The target is a GIY-YIG nuclease family protein from Eubacteriales, possibly a single domain of the full protein. Its binding site is a largely helical surface bordered by loops and a short stretch of strand, and the binder is an 80-residue minibinder.

Target sequence: MVRIRISENLILIKQEFTDKIIIDEDIENQPKGNRGIYGLFIIENDFKECAYIGKSEIISSRITNHLYKIIDGNHAVIKLNKAFLDKESKILCEFVEPVEYRFDNYYKDAQRLASRECYWIDKYQEINQCIEQVPEGRRPDKNWWNEQAKK

Starting binder sequence: NDKAYKEAVKIANKALKEIKKEKKSADDKTKKVLSIFETSLRVSLKELKEAKSDGHDEVVSDVIEIIKFQVKFFKEFINQ

This is the structural model for those sequences.
Amino acid sequence: MVRIRISENLILIKQEFTDKIIIDEDIENQPKGNRGIYGLFIIENDFKECAYIGKSEIISSRITNHLYKIIDGNHAVIKLNKAFLDKESKILCEFVEPVEYRFDNYYKDAQRLASRECYWIDKYQEINQCIEQVPEGRRPDKNWWNEQAKK
Amino acid sequence: NDKAYKEAVKIANKALKEIKKEKKSADDKTKKVLSIFETSLRVSLKELKEAKSDGHDEVVSDVIEIIKFQVKFFKEFINQ
């Protein structure tokens, strides 16, 4: 139920663009996989290139937003816009690393999530991928973090 | 914020009314496409209201942007 609510538009996009967009099962099927680090990859001729690394507390919602930007041709990472139009390319939305909540301190937990995003961006940039990217500046929602702590 | 939330609901509902009007005189092919826009907007409105009620501002912000794209794509479709 909770997974379906967050992912409904993502499922509709997957169904409409089955020949262009691949969604990692861990994004669709695992509530715990909804917080952490995700990646947008370009697949061409068995080669997988990282184009974008992001962080989110609800990855399925974030990826849906990214996909609408790509479909519009207006994503900031130009390679993604081009890959969507290229008949030889597909876009893979992948769950890269779960980052579980720690409820000792909001600011430490927010920084922990942000540091994993930076780690993966750096790893891919070491191999000349994700070169157009900087880390996202959006902070996790403190009220939502507090509500998760009560569970 | 509340202003952005209310605006997103307003433009989505306006687009849904426009879709219903366009469907009345559309051929079967066009009706199918319009129904896809209609379903997507209704899903987004549902998700927006649920996220707002839950206090999940990250999702509220994401779905507001999604609604804007959905309305833009619908308008482009009917104006081509």
């Amino acid at each position: 139920m909770v997974r379906i609510r967050i992912s409904e538009n993502l499922i509709l996009i997957k169904q409409e663009f089955t020949d262009k967009i691949i969604i990692d099962e861990d994004i669709e099927n695992q509530p715990k996989g909804n917080r952490g680090i995700y990646g947008l990859f370009i697949i061409e001729n068995d080669f997988k290139e990282c184009a974008y690394i992001g962080k989110s507390e609800i990855i399925s919602s974030r990826i849906t937003n990214h996909l609408y930007k790509i479909i519009d041709g207006n994503h900031a990472v130009i390679k993604l816009n081009k890959a969507f139009l290229d008949k030889e390319s597909k876009i893979l939305c992948e769950f890269v690393e779960p980052v579980e909540y720690r409820f000792d301190n909001y600011y430490k937990d927010a920084q922990r999530l942000a540091s994993r995003e930076c780690y993966w961006i750096d790893k891919y940039q070491e191999i000349n991928q994700c070169i157009e990217q900087v880390p996202e500046g959006r902070r996790p929602d403190k009220n939502w973090w507090n509500e998760q702590a009560k569970k | 914020n509340d202003k952005a939330y209310k605006e997103a609901v307003k433009i989505a509902n306006k687009a849904l009314k426009e879709i219903k009007k366009e469907k009345k005189s559309a051929d079967d092919k066009t009706k199918k496409v319009l129904s896809i826009f209609e379903t997507s907007l209704r899903v987004s409105l549902k998700e927006l209201k649920e996220a707002k009620s839950d206090g999940h501002d990250e999702v509220v912000s994401d779905v507001i942007e999604i609604i804007k794209f959905q309305v833009k794509f619908f308008k482009e479709f009917i104006n081509q």

The site runs from the target's Arg5, Glu8, Asn9 and Leu12, faced by the binder's second helix, to its Ser56, Ile58, Arg62, Asn65, Tyr68 and Asp72, faced by the third. Every structure and binding outcome here is computed, and none has been measured. Each step mutates the running best, initially the starting binder, and is compared with it.

Step 1. Is S40H+H56E predicted to be favourable or unfavourable for binding?

Result: Unfavourable, so the starting binder stays. In helix 2, the binder's Ser40 only grazes the target, whereas His40 packs against the target's Leu12 and hydrogen-bonds to Tyr68. In the binder's loop, Glu56 trades histidine's packing on the target's Ile58 and Trp144 for a salt bridge to Arg5. Either mutation could be responsible.

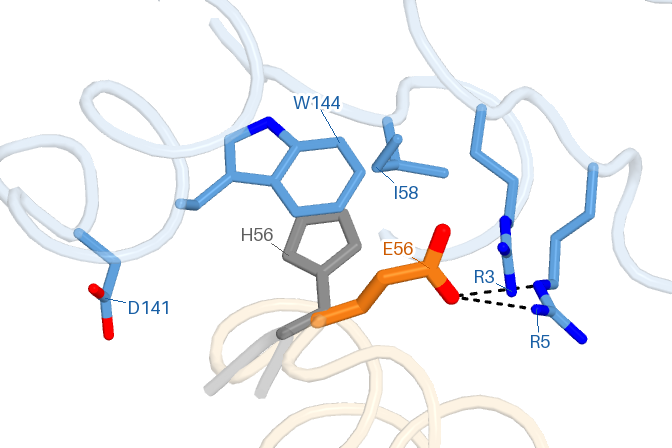
H56E near the target's Arg5, Ile58 and Trp144, with the old side chain in gray, the new one in orange and target residues in blue. Dashes in these pictures mark polar contacts in a single prediction; the description keeps to bonds found in a majority of the models.

Step 2. Is the D54E+D57S+K72S variant predicted to be a stronger binder?

Result: No, a weaker one, and it is dropped. Glu54 in helix 2 rests against the target's Val2, losing aspartate's salt bridge to Arg5. In helix 3, Ser57 removes a negative charge beside the target's Asp141 and adds a hydrogen bond to it, while Ser72 gives up lysine's salt bridge to the target's Asp72. The lost charge pairs may outweigh the gain.

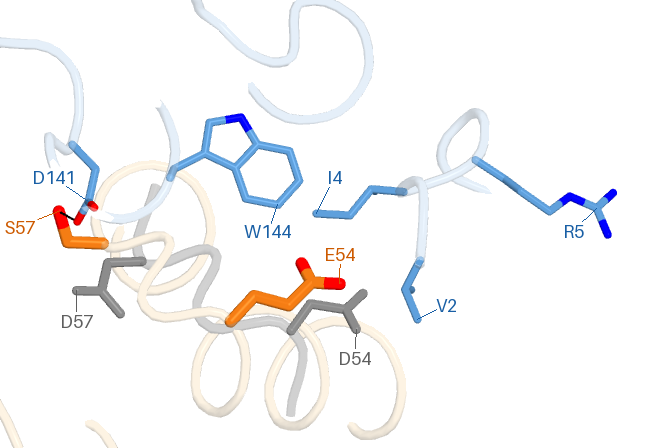
D54E and D57S with the target's Val2, Arg5 and Asp141.

Step 3. Does E47A+E65R weaken or strengthen the predicted association with the target?

Result: It weakens it greatly and is discarded. The binder's Glu47 hydrogen-bonds to the backbone of the target's Glu8, which alanine's side chain cannot do. The binder's Glu65, reversed in charge here, only brushes the target's Asn65. The variant cannot be placed reliably, so its new contacts are unknown.

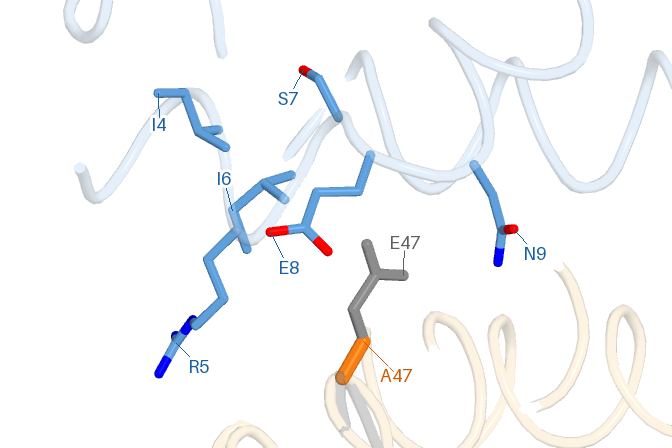
E47A, laid onto the earlier design's pose, near the target's Ser7, Glu8 and Asn9.

Step 4. Is V59E+E65Q+F73Y favourable or unfavourable for modelled binding?

Result: Unfavourable, and the running best is unchanged. All three lie in helix 3. Glu59 still packs on the target's Ile58, but puts a charge against that hydrophobic side chain. Gln65 settles against the target's Asn65. Tyr73 gains hydrogen bonds around the target's Tyr68 and Asp72 but loses phenylalanine's contact with Ile71. No single cause can be separated out.

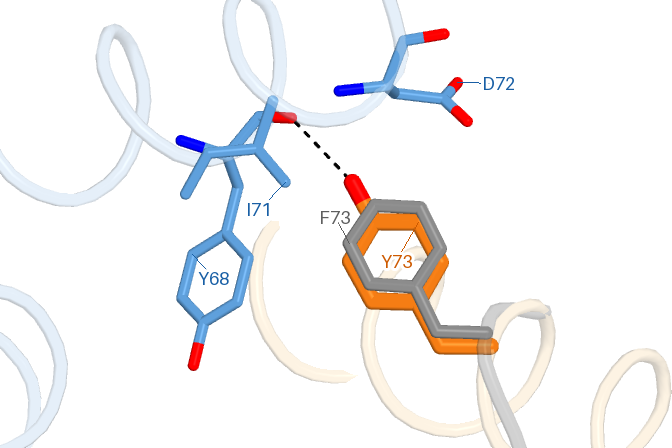
F73Y with the target's Tyr68, Ile71 and Asp72.

Step 5. Is the F69T variant expected to be a stronger binder?

Result: Yes, stronger, and it becomes the running best. Phe69 in helix 3 packs on the target's Tyr68, Lys69 and Asp72; threonine keeps Tyr68 and Asp72. The binder's Asp62 also loses a backbone hydrogen bond to the target's Asn65. These losses do not explain the gain, though a small polar residue may suit this partly charged patch better than a large ring.

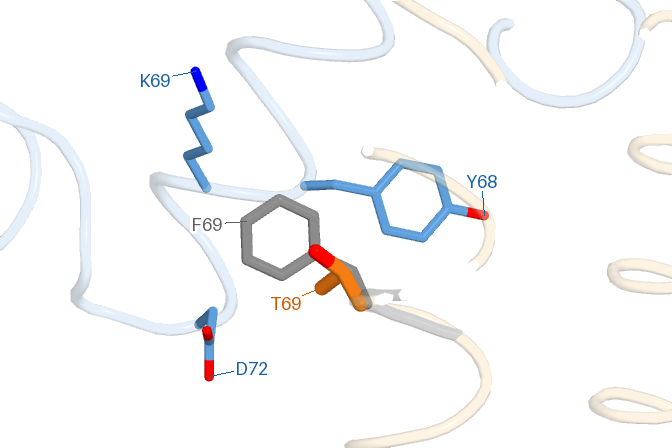
F69T with the target's Tyr68, Lys69 and Asp72.

Step 6. Does E47F+E58K+D62Q weaken or strengthen the computed association?

Result: It weakens it sharply, leaves no dependable binding pose and is rejected. Phe47 cannot make glutamate's hydrogen bond to the backbone of the target's Glu8. In helix 3, Glu58 and Asp62 both form salt bridges with the target's Arg62. Making one positive and the other neutral plausibly spoils that pairing.

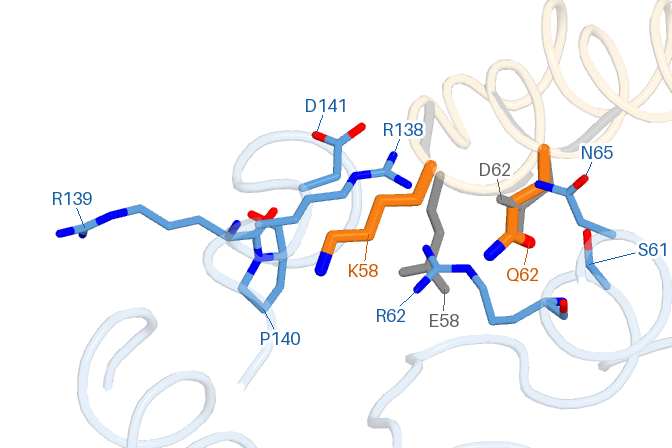
E58K and D62Q, laid onto the earlier design's pose, near the target's Arg62, Asn65 and Arg138.

Step 7. Is S40H+D54E expected to be favourable or unfavourable for binding?

Result: Strongly unfavourable, so neither is kept. Unlike the small serine, His40 packs against the target's Leu12, Glu16 and Tyr68 and hydrogen-bonds to Asn9, Glu16 and Tyr68. Binder position 54 merely shifts from skimming the target's Trp144 to skimming Arg5. Elsewhere, the binder's Glu58 and Asp62 lose packing on the target's Arg62 and Asn65, respectively.

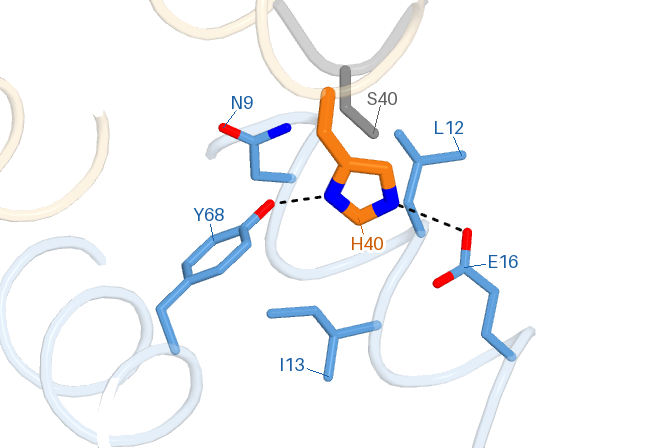
S40H among the target's Asn9, Leu12, Glu16 and Tyr68.

Step 8. Is the E50A+V59K+K72I variant modelled as a stronger binder?

Result: No, a much weaker one, with no trustworthy pose, and it is set aside. Ala50 in helix 2 cannot keep glutamate's salt bridge to the target's Arg5, nor Ile72 lysine's bridge to the target's Asp72. Lys59 puts a charge where valine meets the target's Ile58. Any of these could contribute.

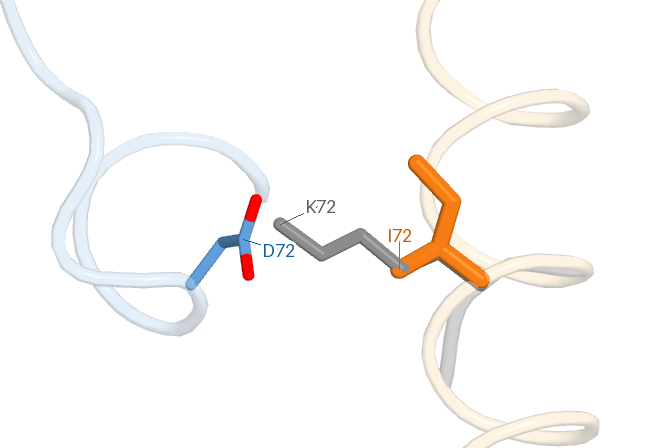
K72I, laid onto the earlier design's pose, beside the target's Asp72.

Step 9. Does S40D+V43A+I66Y weaken or strengthen the predicted association?

Result: It weakens it severely and goes no further. Asp40 brings a charge near the target's Leu12, and Ala43 shortens a valine that packs on the target's Glu8 and Asn9. Tyr66 puts a large ring where isoleucine fits against the target's Thr64, Asn65 and Tyr68. Poor fit is plausible, but the pose is too uncertain to show it.

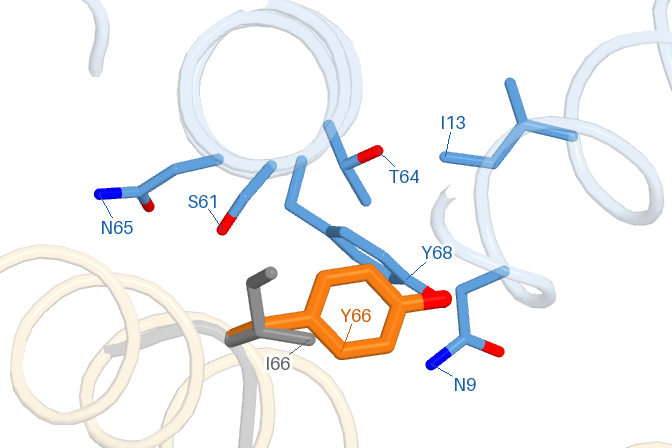
I66Y, laid onto the earlier design's pose, near the target's Thr64, Asn65 and Tyr68.

Step 10. Is I36R+D57S favourable or unfavourable for computed binding?

Result: Favourable, and both join F69T in the running best. Ile36 in helix 2 has no lasting target contact, while Arg36 just reaches the target's Glu16. Ser57 hydrogen-bonds to the target's Asp141 without aspartate's like charge. Both changes suit acidic neighbours, although neither can be credited alone.

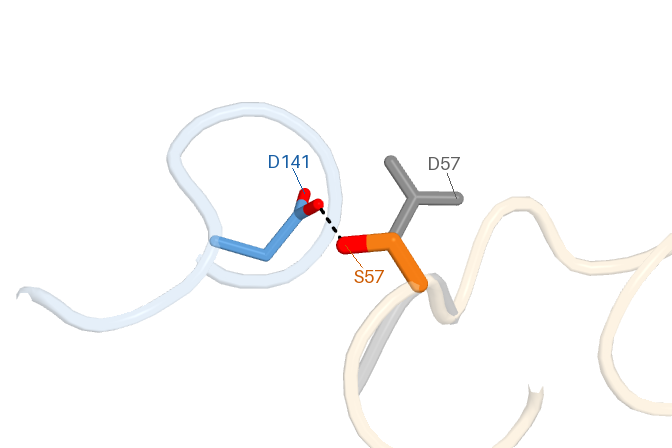
D57S beside the target's Asp141.

Step 11. Is the S40H variant predicted to be a stronger binder?

Result: No, a far weaker one, so Ser40 stays. Histidine again engages the target's Asn9, Leu12, Glu16 and Tyr68, where serine hardly touches. Farther away, the binder's His56 leaves the target's Ile58, and the binder's Glu58 moves from the target's Ser56 towards Ile58 and Asp141. The larger side chain may disturb how the binder sits, and may also account for the losses in steps 1 and 7.

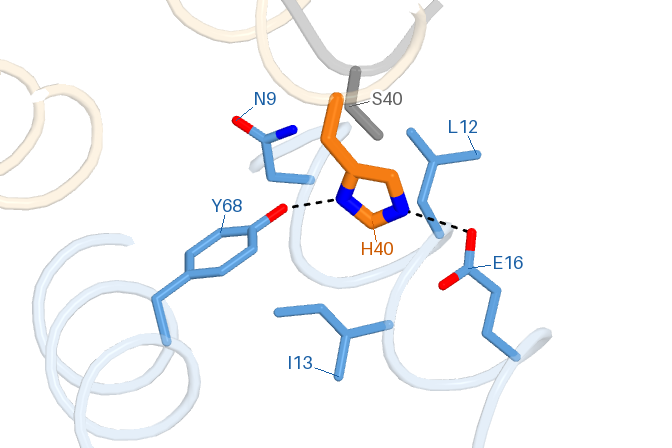
S40H with the target's Asn9, Leu12, Glu16 and Tyr68.

Step 12. Does D54E weaken or strengthen the modelled association?

Result: It does neither, and Asp54 is retained. The binder's aspartate only grazes the target's Arg3 and Trp144, while the longer glutamate forms a salt bridge with Arg5. An ion pair at the rim may be worth little because water competes for both charges.

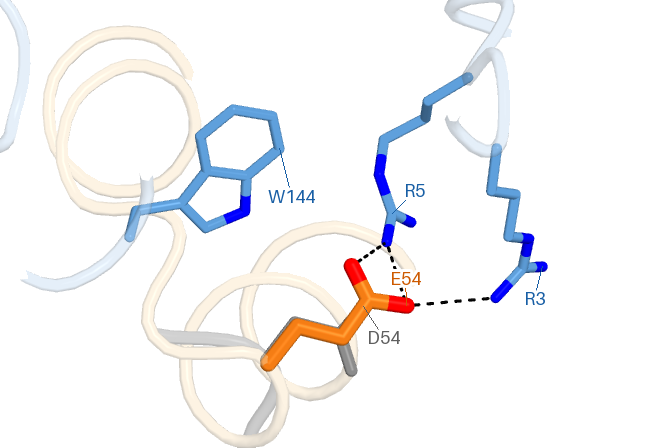
D54E with the target's Arg3, Arg5 and Trp144.

Step 13. Is T39K+V43I predicted to be favourable or unfavourable for binding?

Result: Favourable, and both are carried forward. In helix 2, Thr39 scarcely reaches the target's Leu12, whereas Lys39 packs against it, probably through its long hydrocarbon stem. Ile43 keeps valine's contacts with the target's Glu8 and Asn9 and adds a little bulk. Together they may fill this patch more snugly.

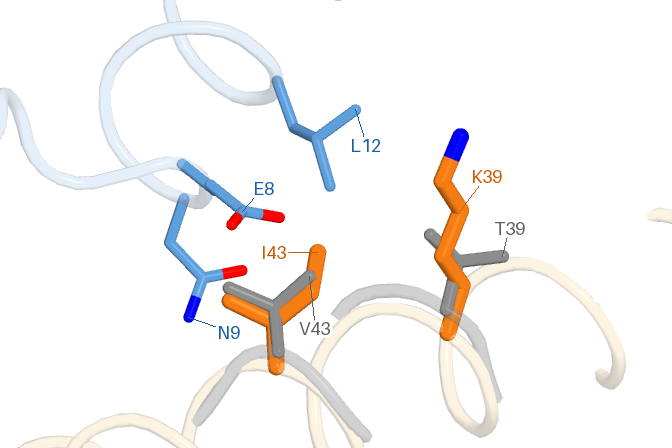
V43I and T39K with the target's Glu8, Asn9 and Leu12.

Step 14. Is the E58N+D62E variant expected to be a stronger binder?

Result: No, a weaker one, and it is not kept. The binder shifts position. Asn58 abandons glutamate's hydrogen bonds to the target's Ser56 and Glu57 and its salt bridge to Arg62, turning to Ile58 and Trp144. Glu62 pairs with the target's Arg62 and Arg138 but loses aspartate's hydrogen bonds to Ser61 and the Arg62 backbone. The original network seems to fit better.

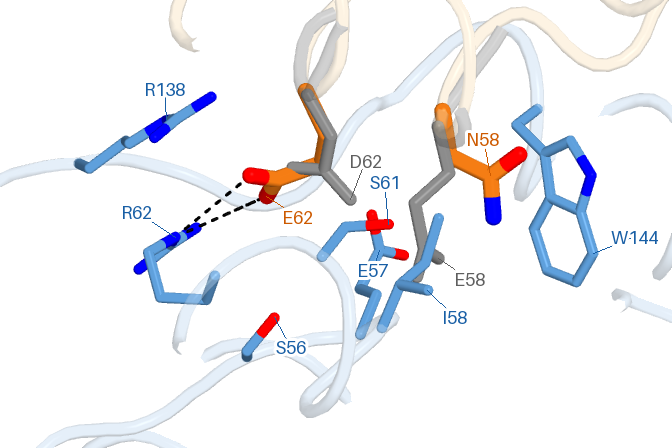
E58N and D62E, with the old binder laid onto the new pose, near the target's Ser56, Arg62, Arg138 and Trp144.

Step 15. Does E58H+I66M+F73H weaken or strengthen the computed association?

Result: It weakens it greatly, leaving the running best in place. His58 packs on the target's Glu57, Ile58, Asp141 and Trp144 but lacks glutamate's bonds to Ser56 and Arg62. Met66 loses isoleucine's contact with the target's Asn65. His73 hydrogen-bonds to the target's Asp72 but leaves Tyr68 and Ile71. The cost may be spread along helix 3.

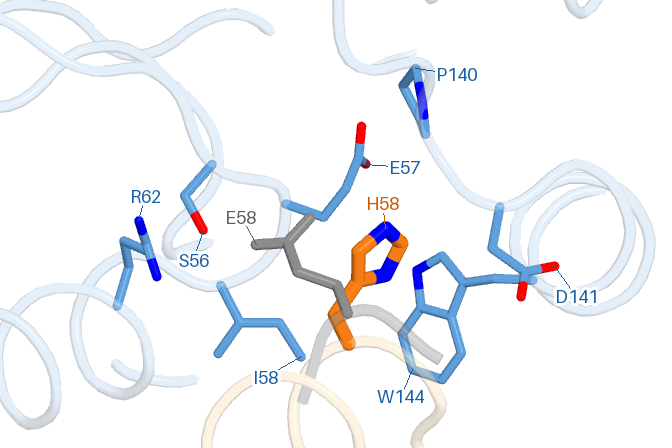
E58H among the target's Ser56, Glu57, Ile58, Arg62 and Trp144.

Step 16. Is H56E+S61D+F73L favourable or unfavourable for modelled binding?

Result: Favourable, and all three are adopted. Glu56 again exchanges packing on the target's Ile58 and Trp144 for a salt bridge to Arg5. Binder position 61 has no steady contact as serine or aspartate. Leu73 keeps phenylalanine's packing on the target's Tyr68 and Asp72 but not Ile71. The binder's Lys46 also gains a salt bridge to the target's Glu8. Which mutation helps most is unresolved.

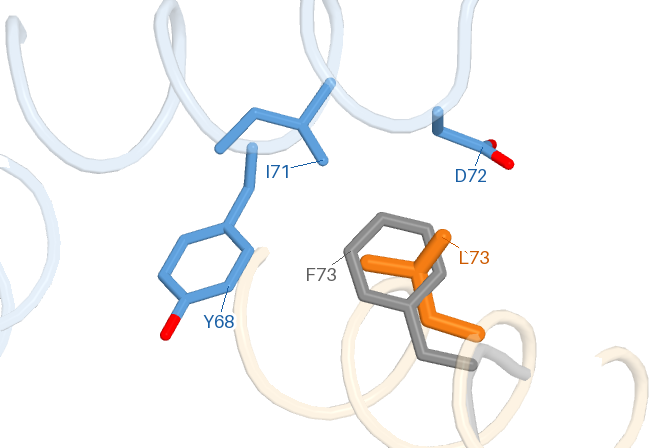
F73L with the target's Tyr68, Ile71 and Asp72.

The best design overall carries I36R+T39K+V43I+H56E+D57S+S61D+F69T+F73L. It has a confidently modelled interface and is predicted to bind far better than the start.

Final binder sequence: NDKAYKEAVKIANKALKEIKKEKKSADDKTKKVLSRFEKSLRISLKELKEAKSDGESEVVDDVIEIIKTQVKLFKEFINQ

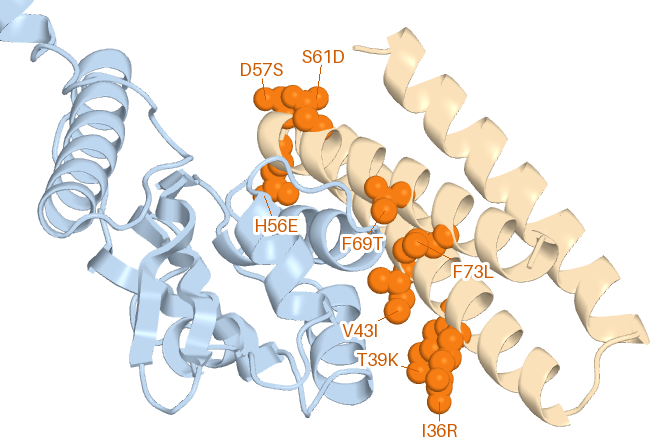
The whole final complex, with the target in pale blue, the binder in pale orange and side chains that differ from the start as orange spheres.

The predictions favour a binder with snug packing and well-placed charges. On helix 2, that means Lys39 and Ile43 against the target's Leu12, with small Ser40 and Ser44 hydrogen-bonding to Asn9 and Glu47 to the backbone of Glu8. On helix 3, Glu58 and Asp62 supply negative charge for the target's Arg62, and hydrophobic Val59 covers Ile58. The binder's Ile66, Thr69, Gln70 and Leu73, none of them aromatic, surround the target's Tyr68, while Lys72 pairs with the target's Asp72. Near the edges, the favoured design offers Glu56 to the target's Arg5 and uncharged serine at position 57 near Asp141.

The clearest single-mutation predictions favour threonine over phenylalanine at binder position 69 and warn against histidine at 40, despite its extra contacts. They also discourage replacing the binder's Glu47, Glu58, Val59, Asp62, Ile66 or Lys72, though that evidence comes only from combined mutations.